The target is a DUF4157 domain-containing protein from Bacteroidales, and the sequence used here may be just one domain of it. The binding site is a largely helical surface with an adjoining loop, and the binder is a 114-residue nanobody.

Target sequence: MHIIGNKRIPFRGFQAINLFGIVFARRECLPLSAVTINHEKIHTQQMRELAFFPFYLLYVAEWMFKSIRRRSFRQGYLSISFEREAYANQEDLSYLEKRKRWGFVKYM

Starting nanobody: QVQLVESGGGLVQAEGSLRLSCLVSGDTSNAISMGWYRQAPGKQREFVARIFVADDIKYADSVRGRFTISKDNSKKTLYLQMGSLQPEDTAVYYCRLLDDKTYWGQGTQVTVSS

Modelled complex:
Amino acid sequence: MHIIGNKRIPFRGFQAINLFGIVFARRECLPLSAVTINHEKIHTQQMRELAFFPFYLLYVAEWMFKSIRRRSFRQGYLSISFEREAYANQEDLSYLEKRKRWGFVKYM
Amino acid sequence: QVQLVESGGGLVQAEGSLRLSCLVSGDTSNAISMGWYRQAPGKQREFVARIFVADDIKYADSVRGRFTISKDNSKKTLYLQMGSLQPEDTAVYYCRLLDDKTYWGQGTQVTVSS
């Protein structure tokens, strides 16, 4: 995984953003924890399964849909199938070795 | 800020049961997960069980089938029902809440005698 330290992205209050499998981290948040790195690796695998661009389309669609249902953008974010898979498994550092393709589907 | 207070620990015979409680106070609107960890003397703190905001539940392999995590949002309380207790379950059990930060309780001692 490629991690790029910078001063600009993501916005303050966030540690890192995963853009097409490249993680952009704020310099003040480096080094990223093993748990955070695993979280972003799970997202990179989800992106690869969905050919990157469709991943982002589905992500935003699900985020908006679940934010409306839960009446909160944060609760919607935490309910996105991609995020549920990532948060549920991020502390298992061997998860990607045993993850089956389309692992996020059971969190839909 | 968030505060966590555990209770329900004690001494129990092997094959016995205990129910741990964790009273949560403060602002929990940003919580990602709540869970239980334990630390035996001379060992590192280890994961036991977690419940996420979307109600996904994870258990450590060593406790799956014997322990049950649950929450009661009206009482702001997280529970751990521990059954079929064995001496190796002896540890200090900690409640954890994860949001932007990690919050820990003070711990409650569980001792399982043979």
């Amino acid at each position: 995984m490629h991690i790029i330290g910078n001063k600009r992205i993501p916005f303050r209050g966030f540690q890192a953003i995963n853009l097409f499998g490249i993680v952009f981290a704020r310099r003040e948040c480096l080094p990223l924890s093993a748990v955070t790195i695993n979280h972003e690796k799970i997202h990179t695998q989800q992106m690869r399964e969905l050919a990157f661009f469709p991943f982002y389309l589905l992500y935003v669609a699900e985020w908006m849909f679940k934010s409306i249902r839960r009446r909160s953008f944060r609760q919607g974010y935490l309910s996105i199938s991609f995020e549920r898979e990532a948060y549920a498994n991020q502390e298992d550092l061997s998860y990607l070795e045993k993850r089956k393709r389309w692992g996020f589907v059971k969190y839909m | 800020q968030v505060q966590l207070v555990e209770s329900g620990g004690g001494l129990v015979q092997a094959e016995g049961s205990l129910r741990l409680s964790c009273l949560v106070s403060g602002d929990t609107s940003n919580a990602i997960s709540m869970g239980w960890y334990r630390q035996a003397p001379g060992k590192q703190r280890e994961f036991v069980a977690r419940i996420f905001v979307a109600d996904d539940i994870k258990y450590a392999d060593s406790v799956r089938g014997r322990f049950t995590i649950s929450k009661d949002n009206s009482k702001k309380t997280l529970y751990l029902q521990m059954g079929s207790l064995q001496p190796e379950d002896t540890a200090v059990y900690y409640c954890r809440l994860l949001d932007d930060k990690t919050y820990w309780g003070q711990g409650t001692q569980v001792t399982v005698s043979s």

Every structure and outcome here is a computed prediction, with no binding experiment behind it. Residues are numbered sequentially along each chain, not by an antibody scheme. Each mutant is made from, and compared with, the best design so far, called the incumbent. All edits are in the nanobody, whose binding loops are CDR1, CDR2 and CDR3.

## Mutant 1: I32M

Q: In CDR1, I32 rests against target L78 and Y87. Does I32M do anything to predicted binding at all?

A: Yes, it weakens it greatly, and the starting design stays. The mutant cannot be placed reliably on the target. In this setting, flexible methionine may fit the hydrophobic patch less well than branched isoleucine.

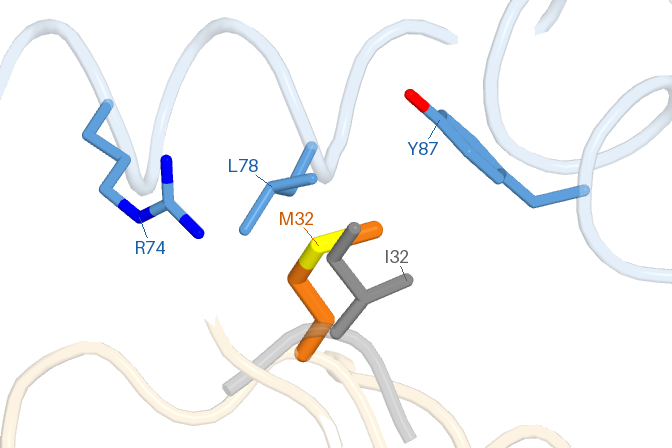
I32M beside target R74, L78 and Y87, with the old side chain gray, the new one orange and target residues blue. These views use one predicted model apiece and draw its polar contacts as dashes; the discussion ignores those that don't recur across predictions.

## Mutant 2: R50N and V53N

Q: In CDR2, R50 forms a salt bridge with target E91, and V53 touches target L78. Does the R50N/V53N mutant show enhanced predicted affinity over the incumbent?

A: No, it is sharply diminished, and no dependable pose emerges. Asparagine supplies neither a positive charge nor a hydrophobic surface, so either edit could be responsible.

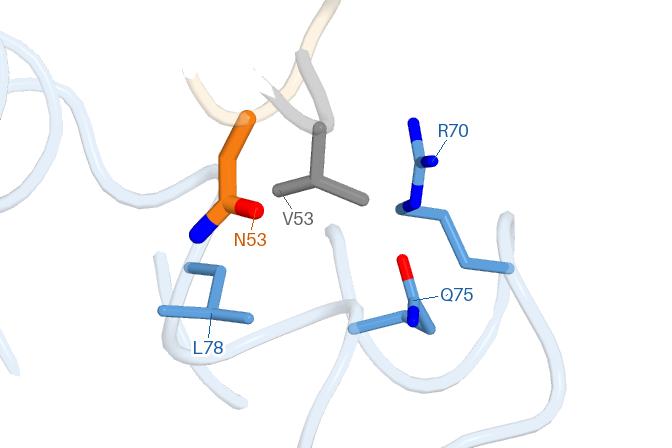
V53N, overlaid on the earlier pose, with target R70, Q75 and L78.

## Mutant 3: K58F

Q: K58 in CDR2 lies against target A88 and hydrogen-bonds to target N89. Would the K58F mutant be expected to bind more weakly than the incumbent, or more strongly?

A: Much more weakly, most likely. Its placement is uncertain, but a rigid, nonpolar ring cannot make lysine's hydrogen bond and may suit this polar spot poorly.

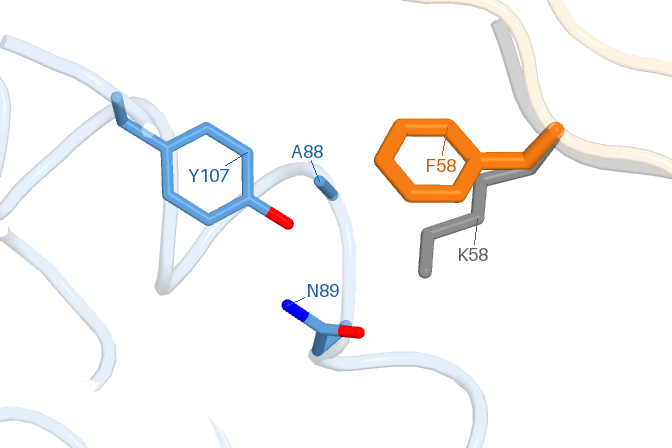
K58F, overlaid on the earlier pose, with target A88, N89 and Y107.

## Mutant 4: N30D and F52N

Q: N30 in CDR1 touches and hydrogen-bonds to target R74, while F52 in CDR2 covers target Y87 and A88. Is the N30D/F52N mutant predicted to bind more tightly than the incumbent?

A: No, far less tightly, and its contacts are unresolved. Aspartate could in principle pair with arginine, which makes the lost aromatic ring a tempting explanation, but neither edit is tested alone.

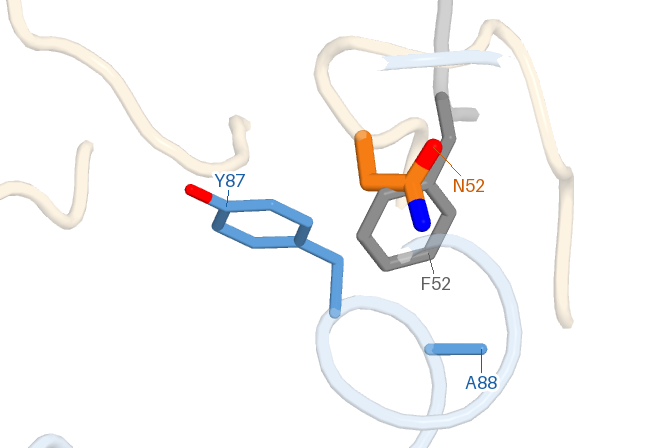
F52N with target Y87 and A88.

## Mutant 5: D56Y

Q: D56 in CDR2 makes a salt bridge with target R84 and touches target Y107. Would D56Y compromise the binder's modelled hold?

A: Yes, probably severely. No trustworthy bound arrangement is found. Tyrosine removes the charge that complements the arginine and adds bulk, and either change may hurt.

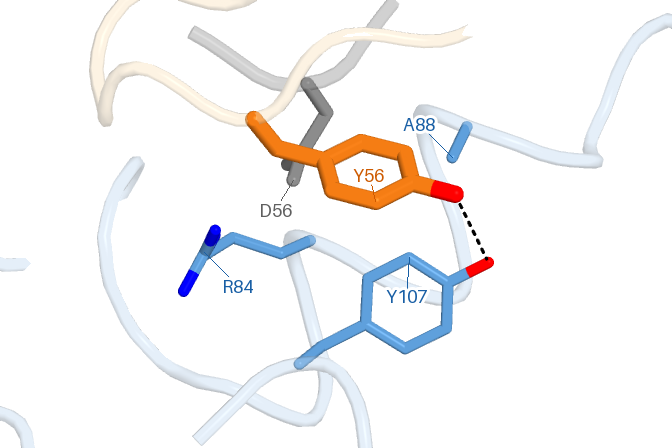
D56Y with target R84, A88 and Y107.

## Mutant 6: D56N and K58N

Q: Binder D56 meets target R84 and Y107, and binder K58 meets target A88 and N89. Do D56N and K58N together do anything to predicted binding?

A: Yes, they weaken it greatly, leaving the pose uncertain. Asparagine is about the size of aspartate, so a lost salt bridge is a plausible cause, although the edit at 58 could also account for the drop.

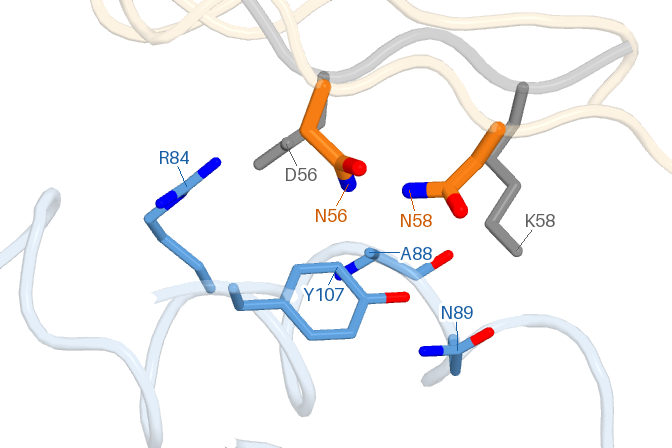
D56N and K58N with target R84, A88, N89 and Y107.

## Mutant 7: N30Q and F52G

Q: Binder N30 hydrogen-bonds to target R74, and binder F52 sits on target Y87 and A88. Does the N30Q/F52G mutant show enhanced computed affinity?

A: No, it is diminished, with no reliable picture of the interface. Glutamine lengthens the side chain at 30 and glycine removes the one at 52, so either could disturb the fit.

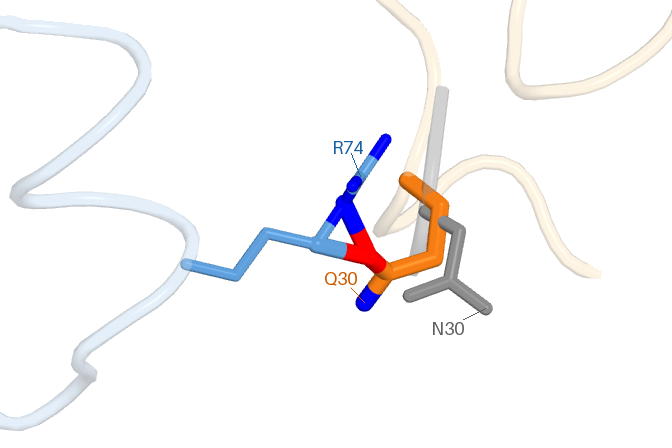
N30Q with target R74.

## Mutant 8: D56E

Q: Binder D56 pairs with target R84 and lies against target Y107. Would the D56E mutant be predicted to bind more weakly than the incumbent, or more strongly?

A: Far more weakly, most likely. The model settles on no clear pose. Glutamate keeps the charge but is one carbon longer, which suggests that reach matters here and a negative charge alone is not enough.

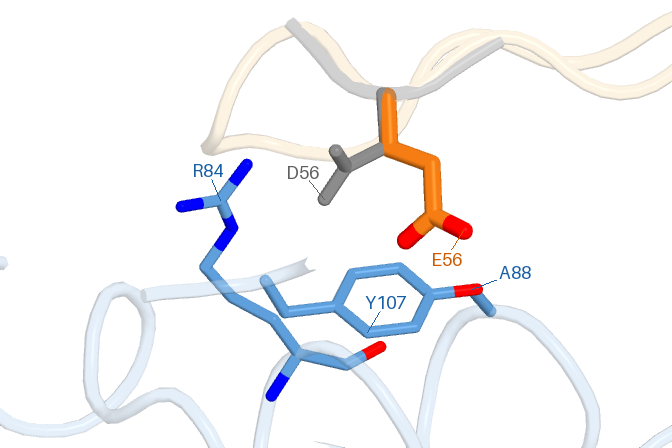
D56E, overlaid on the earlier pose, with target R84, A88 and Y107.

## Mutant 9: L98K

Q: L98 in CDR3 only grazes target Q90. Is the L98K mutant predicted to bind more tightly than the incumbent?

A: Yes, more tightly, and it becomes the incumbent. K98 makes no lasting contact with the target, and binder S29 loses its backbone hydrogen bond to target Q75, so the contacts do not explain the gain. Lysine may simply suit an exposed position better than leucine.

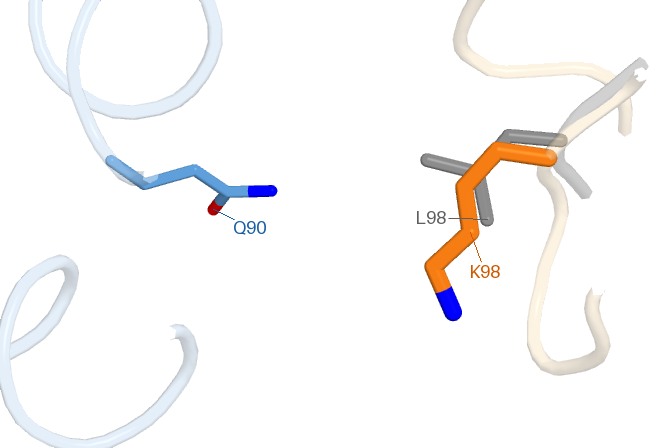
L98K with target Q90.

## Mutant 10: I32K and F52W

Q: In the new incumbent, I32 touches target Y87, and F52 touches target Y87 and A88. Would I32K with F52W compromise the predicted hold?

A: Yes, probably severely, and the mutant has no dependable placement. A charge beside the hydrophobic patch may be costly, or the larger ring may fit poorly in this background. The pair does not separate these possibilities.

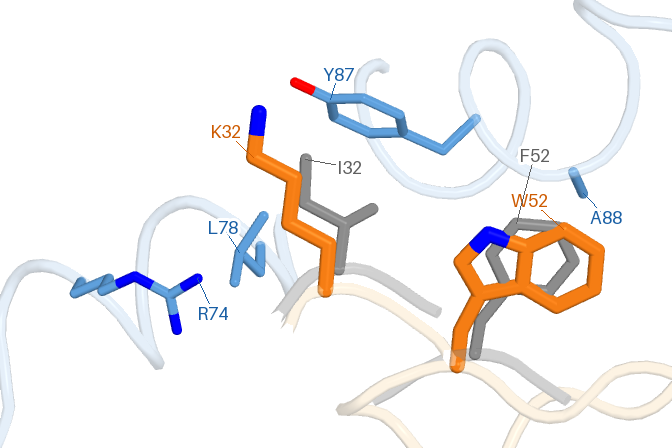
I32K and F52W with target R74, L78, Y87 and A88.

## Mutant 11: K58H

Q: Binder K58 still contacts target A88 and hydrogen-bonds to target N89. Does K58H do anything to computed binding?

A: Yes, it weakens it. The new contacts cannot be read with confidence, but histidine is shorter and mostly uncharged, and it may fail to reach target N89.

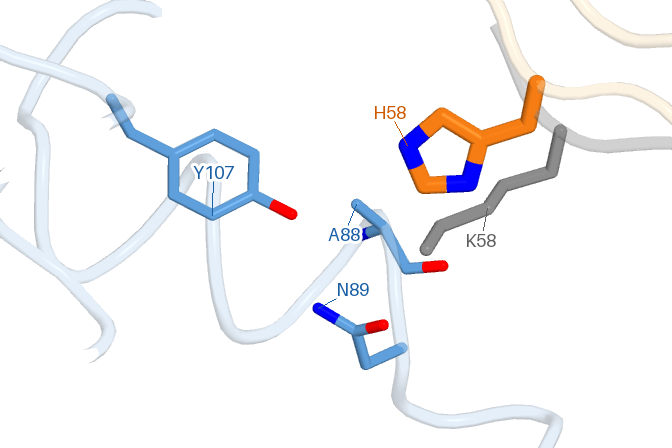
K58H with target A88, N89 and Y107.

## Mutant 12: I32M

Q: With L98K in place, binder I32 leans on target Y87. Does the I32M mutant show enhanced predicted affinity over this incumbent?

A: No, it is diminished. M32 reaches target L78 as well as Y87, so the contacts offer no clear reason for the loss. Touching another residue evidently does not guarantee a better fit.

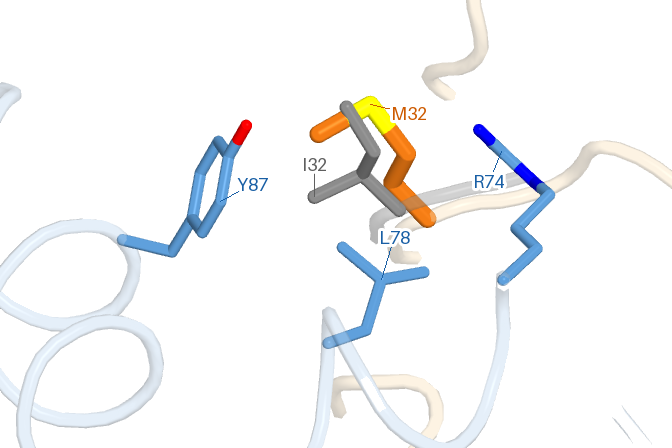
I32M with target R74, L78 and Y87.

## Mutant 13: F52M

Q: The ring of binder F52 lies over target Y87 and A88. Would the F52M mutant be expected to bind more weakly than the incumbent, or more strongly?

A: More weakly, most likely. M52 keeps target Y87, but both it and binder K58 lose touch with target A88, while binder R50 gains a hydrogen bond to that alanine's backbone. A slender chain probably covers this surface less well than a flat ring.

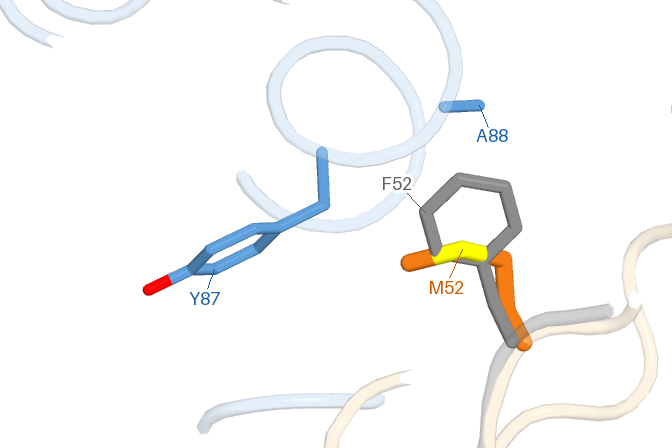
F52M with target Y87 and A88.

## Mutant 14: A54I and K58H

Q: In CDR2, A54 touches target R84, and K58 contacts target A88 and N89. Is the A54I/K58H mutant predicted to bind more tightly than the incumbent?

A: Yes, more tightly, and both edits join L98K in the incumbent. I54 spans target R70, L78 and R84, while H58 keeps target A88 but lacks the bond to N89. Binder A31 gains a backbone hydrogen bond to target R74, and binder V53 and D56 let go of target L78 and Y107, respectively.

Because K58H alone is a setback in this same background, the credit appears to belong to A54I. Isoleucine probably fills space that alanine leaves empty, against the leucine and the hydrocarbon stems of the arginines.

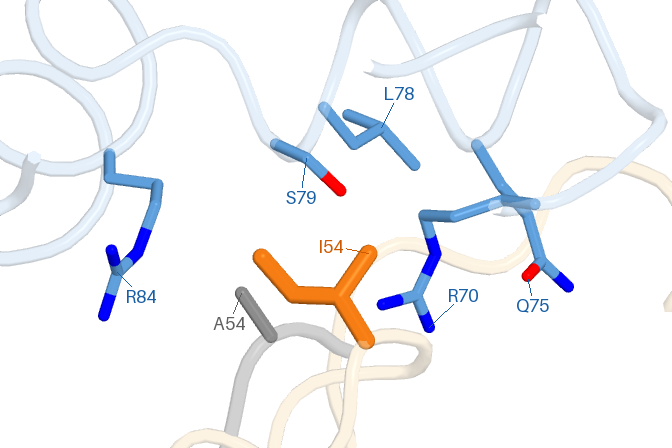
A54I with target R70, Q75, L78, S79 and R84.

## Mutant 15: F52W and R96L

Q: Binder F52 now rests on target Y87, and R96 in CDR3 forms a salt bridge with target E91. Would F52W with R96L compromise the modelled hold?

A: Unlikely; it stays about the same, and the incumbent is kept. W52 touches target L78 and Y87, whereas L96 finds no consistent partner. Binder I32 trades target Y87 for R74, binder F47 meets target E91, binder V53 meets target Q75, and binder A31 loses its bond to target R74. New packing may offset the lost polar contacts, or both edits may matter little.

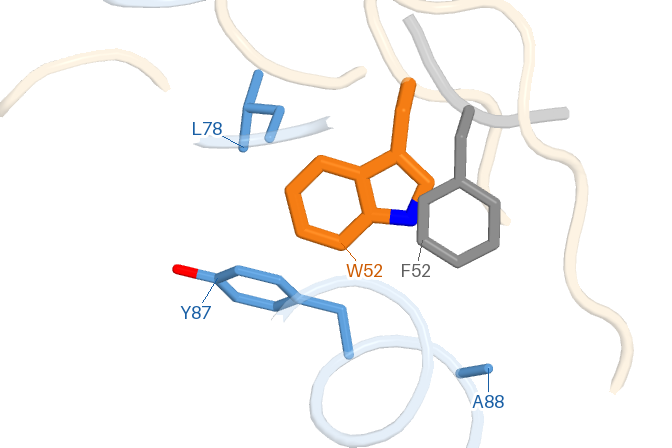
F52W with target L78, Y87 and A88.

## Mutant 16: I32M

Q: In the incumbent carrying A54I, K58H and L98K, I32 sits against target L78 and Y87. Does I32M do anything to predicted binding here?

A: Yes, it strengthens it, and the edit is carried forward. The nanobody shifts on the target, with M32 lying against target R74 and L78. Binder F52 gains target L78, framework residue F47 meets target E91, and binder R50 hydrogen-bonds to the backbone of target Y87. Binder Y37 and R96 give up their links to target E91, and binder A31 its bond to target R74.

The same edit loses in mutants 1 and 12, so its value depends on context. The altered CDR2 may allow a pose in which methionine fits well.

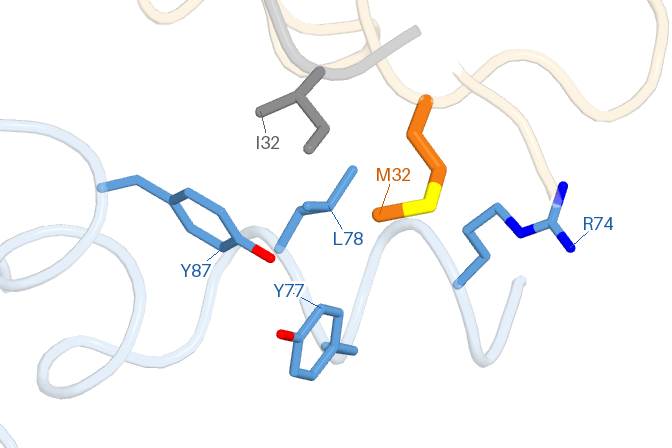
I32M with target R74, Y77, L78 and Y87.

## Mutant 17: V53L

Q: In the shifted pose, V53 in CDR2 touches target Q75. Does the V53L mutant show enhanced computed affinity over the incumbent?

A: No, it is greatly diminished, and no convincing pose is found. Leucine is also hydrophobic, so its extra length or different branching may be what this position cannot accommodate.

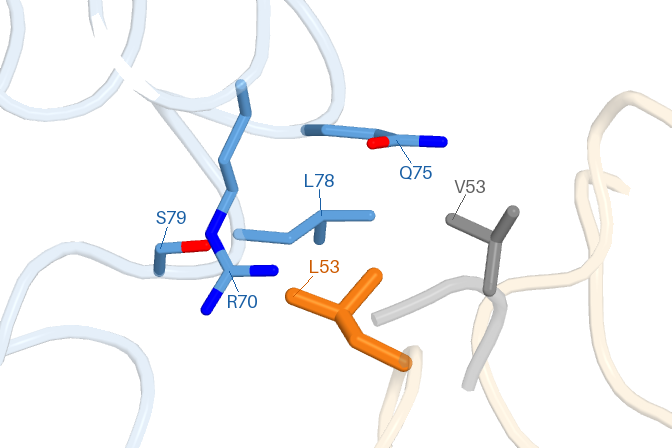
V53L with target R70, Q75, L78 and S79.

## Mutant 18: F52Y

Q: Binder F52 presses against target L78 and Y87. Would the F52Y mutant be predicted to bind more weakly than the incumbent, or more strongly?

A: More weakly, most likely. Y52 keeps both partners, but target Y87 loses its backbone hydrogen bond from binder R50 and its contact with binder H58. Making room for the hydroxyl may nudge these neighbours out of place.

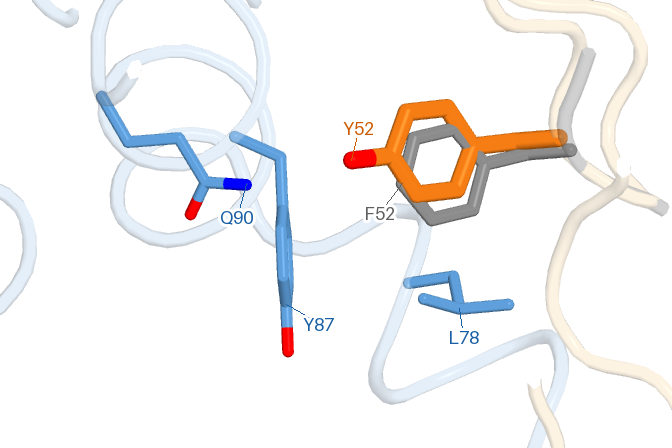
F52Y with target L78, Y87 and Q90.

## Mutant 19: F52N and I54F

Q: Binder F52 contacts target L78 and Y87, and binder I54 nestles among target R70, Q75 and L78. Is the F52N/I54F mutant predicted to bind more tightly than the incumbent?

A: No, far less tightly, and its position on the target is unclear. Asparagine may leave the hydrophobic patch uncovered, and phenylalanine may be too bulky at 54, but the two effects cannot be told apart.

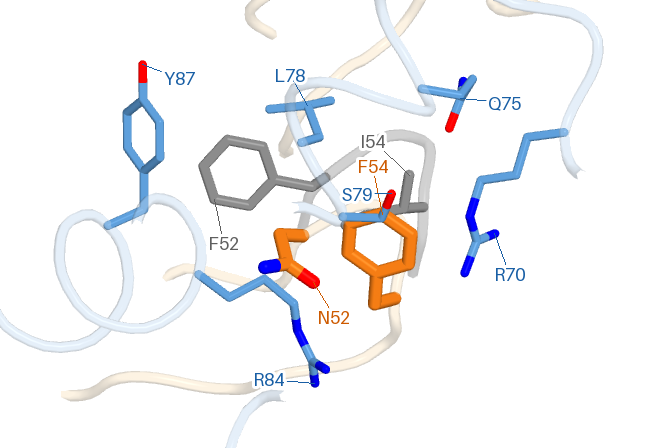
F52N and I54F with target R70, Q75, L78, S79, R84 and Y87.

## What this target wants

The best design overall is mutant 16, which carries I32M, A54I, K58H and L98K. It is predicted to bind far better than the starting nanobody, with moderate confidence in the modelled interface.

Final sequence: QVQLVESGGGLVQAEGSLRLSCLVSGDTSNAMSMGWYRQAPGKQREFVARIFVIDDIHYADSVRGRFTISKDNSKKTLYLQMGSLQPEDTAVYYCRLKDDKTYWGQGTQVTVSS

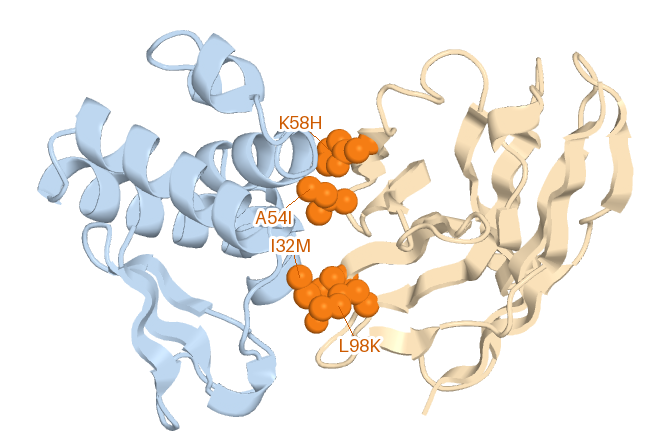
The whole final complex, with the target pale blue, the binder pale orange and side chains that differ from the start as orange spheres.

The predictions favor a hydrophobic cluster around target L78 and Y87, built from binder positions 32, 52 and 54. Position 54 does better with isoleucine than with alanine. Position 52 prefers phenylalanine to methionine or tyrosine, and tryptophan breaks even only in the mutant that also carries R96L. At 32, isoleucine is favored until A54I and K58H are present, and methionine afterwards. Beside the cluster, compact V53 suits target Q75.

Around this core, the models favor matched charges: binder D56 with target R84, binder R50 with target E91, and binder D100 with target R74, which also hydrogen-bonds to the backbone of binder N30. Of these binder positions, only 56 is edited alone, and it appears to need both the charge and the short reach of aspartate. Lysine is preferred to leucine at 98 despite having no steady partner. Binder H58 touches target Y87 and A88 but shows no benefit on its own, and binder D61 lies near target D92, a possible repulsion that remains untested.

The predictions argue against longer side chains at 56, leucine at 53 and phenylalanine at 58. On the weaker evidence of paired edits, they also discourage lysine at 32, asparagine at 52 or 53, and glycine at 52, all of which would put charge, polarity or a gap where this target seems to want close hydrophobic packing.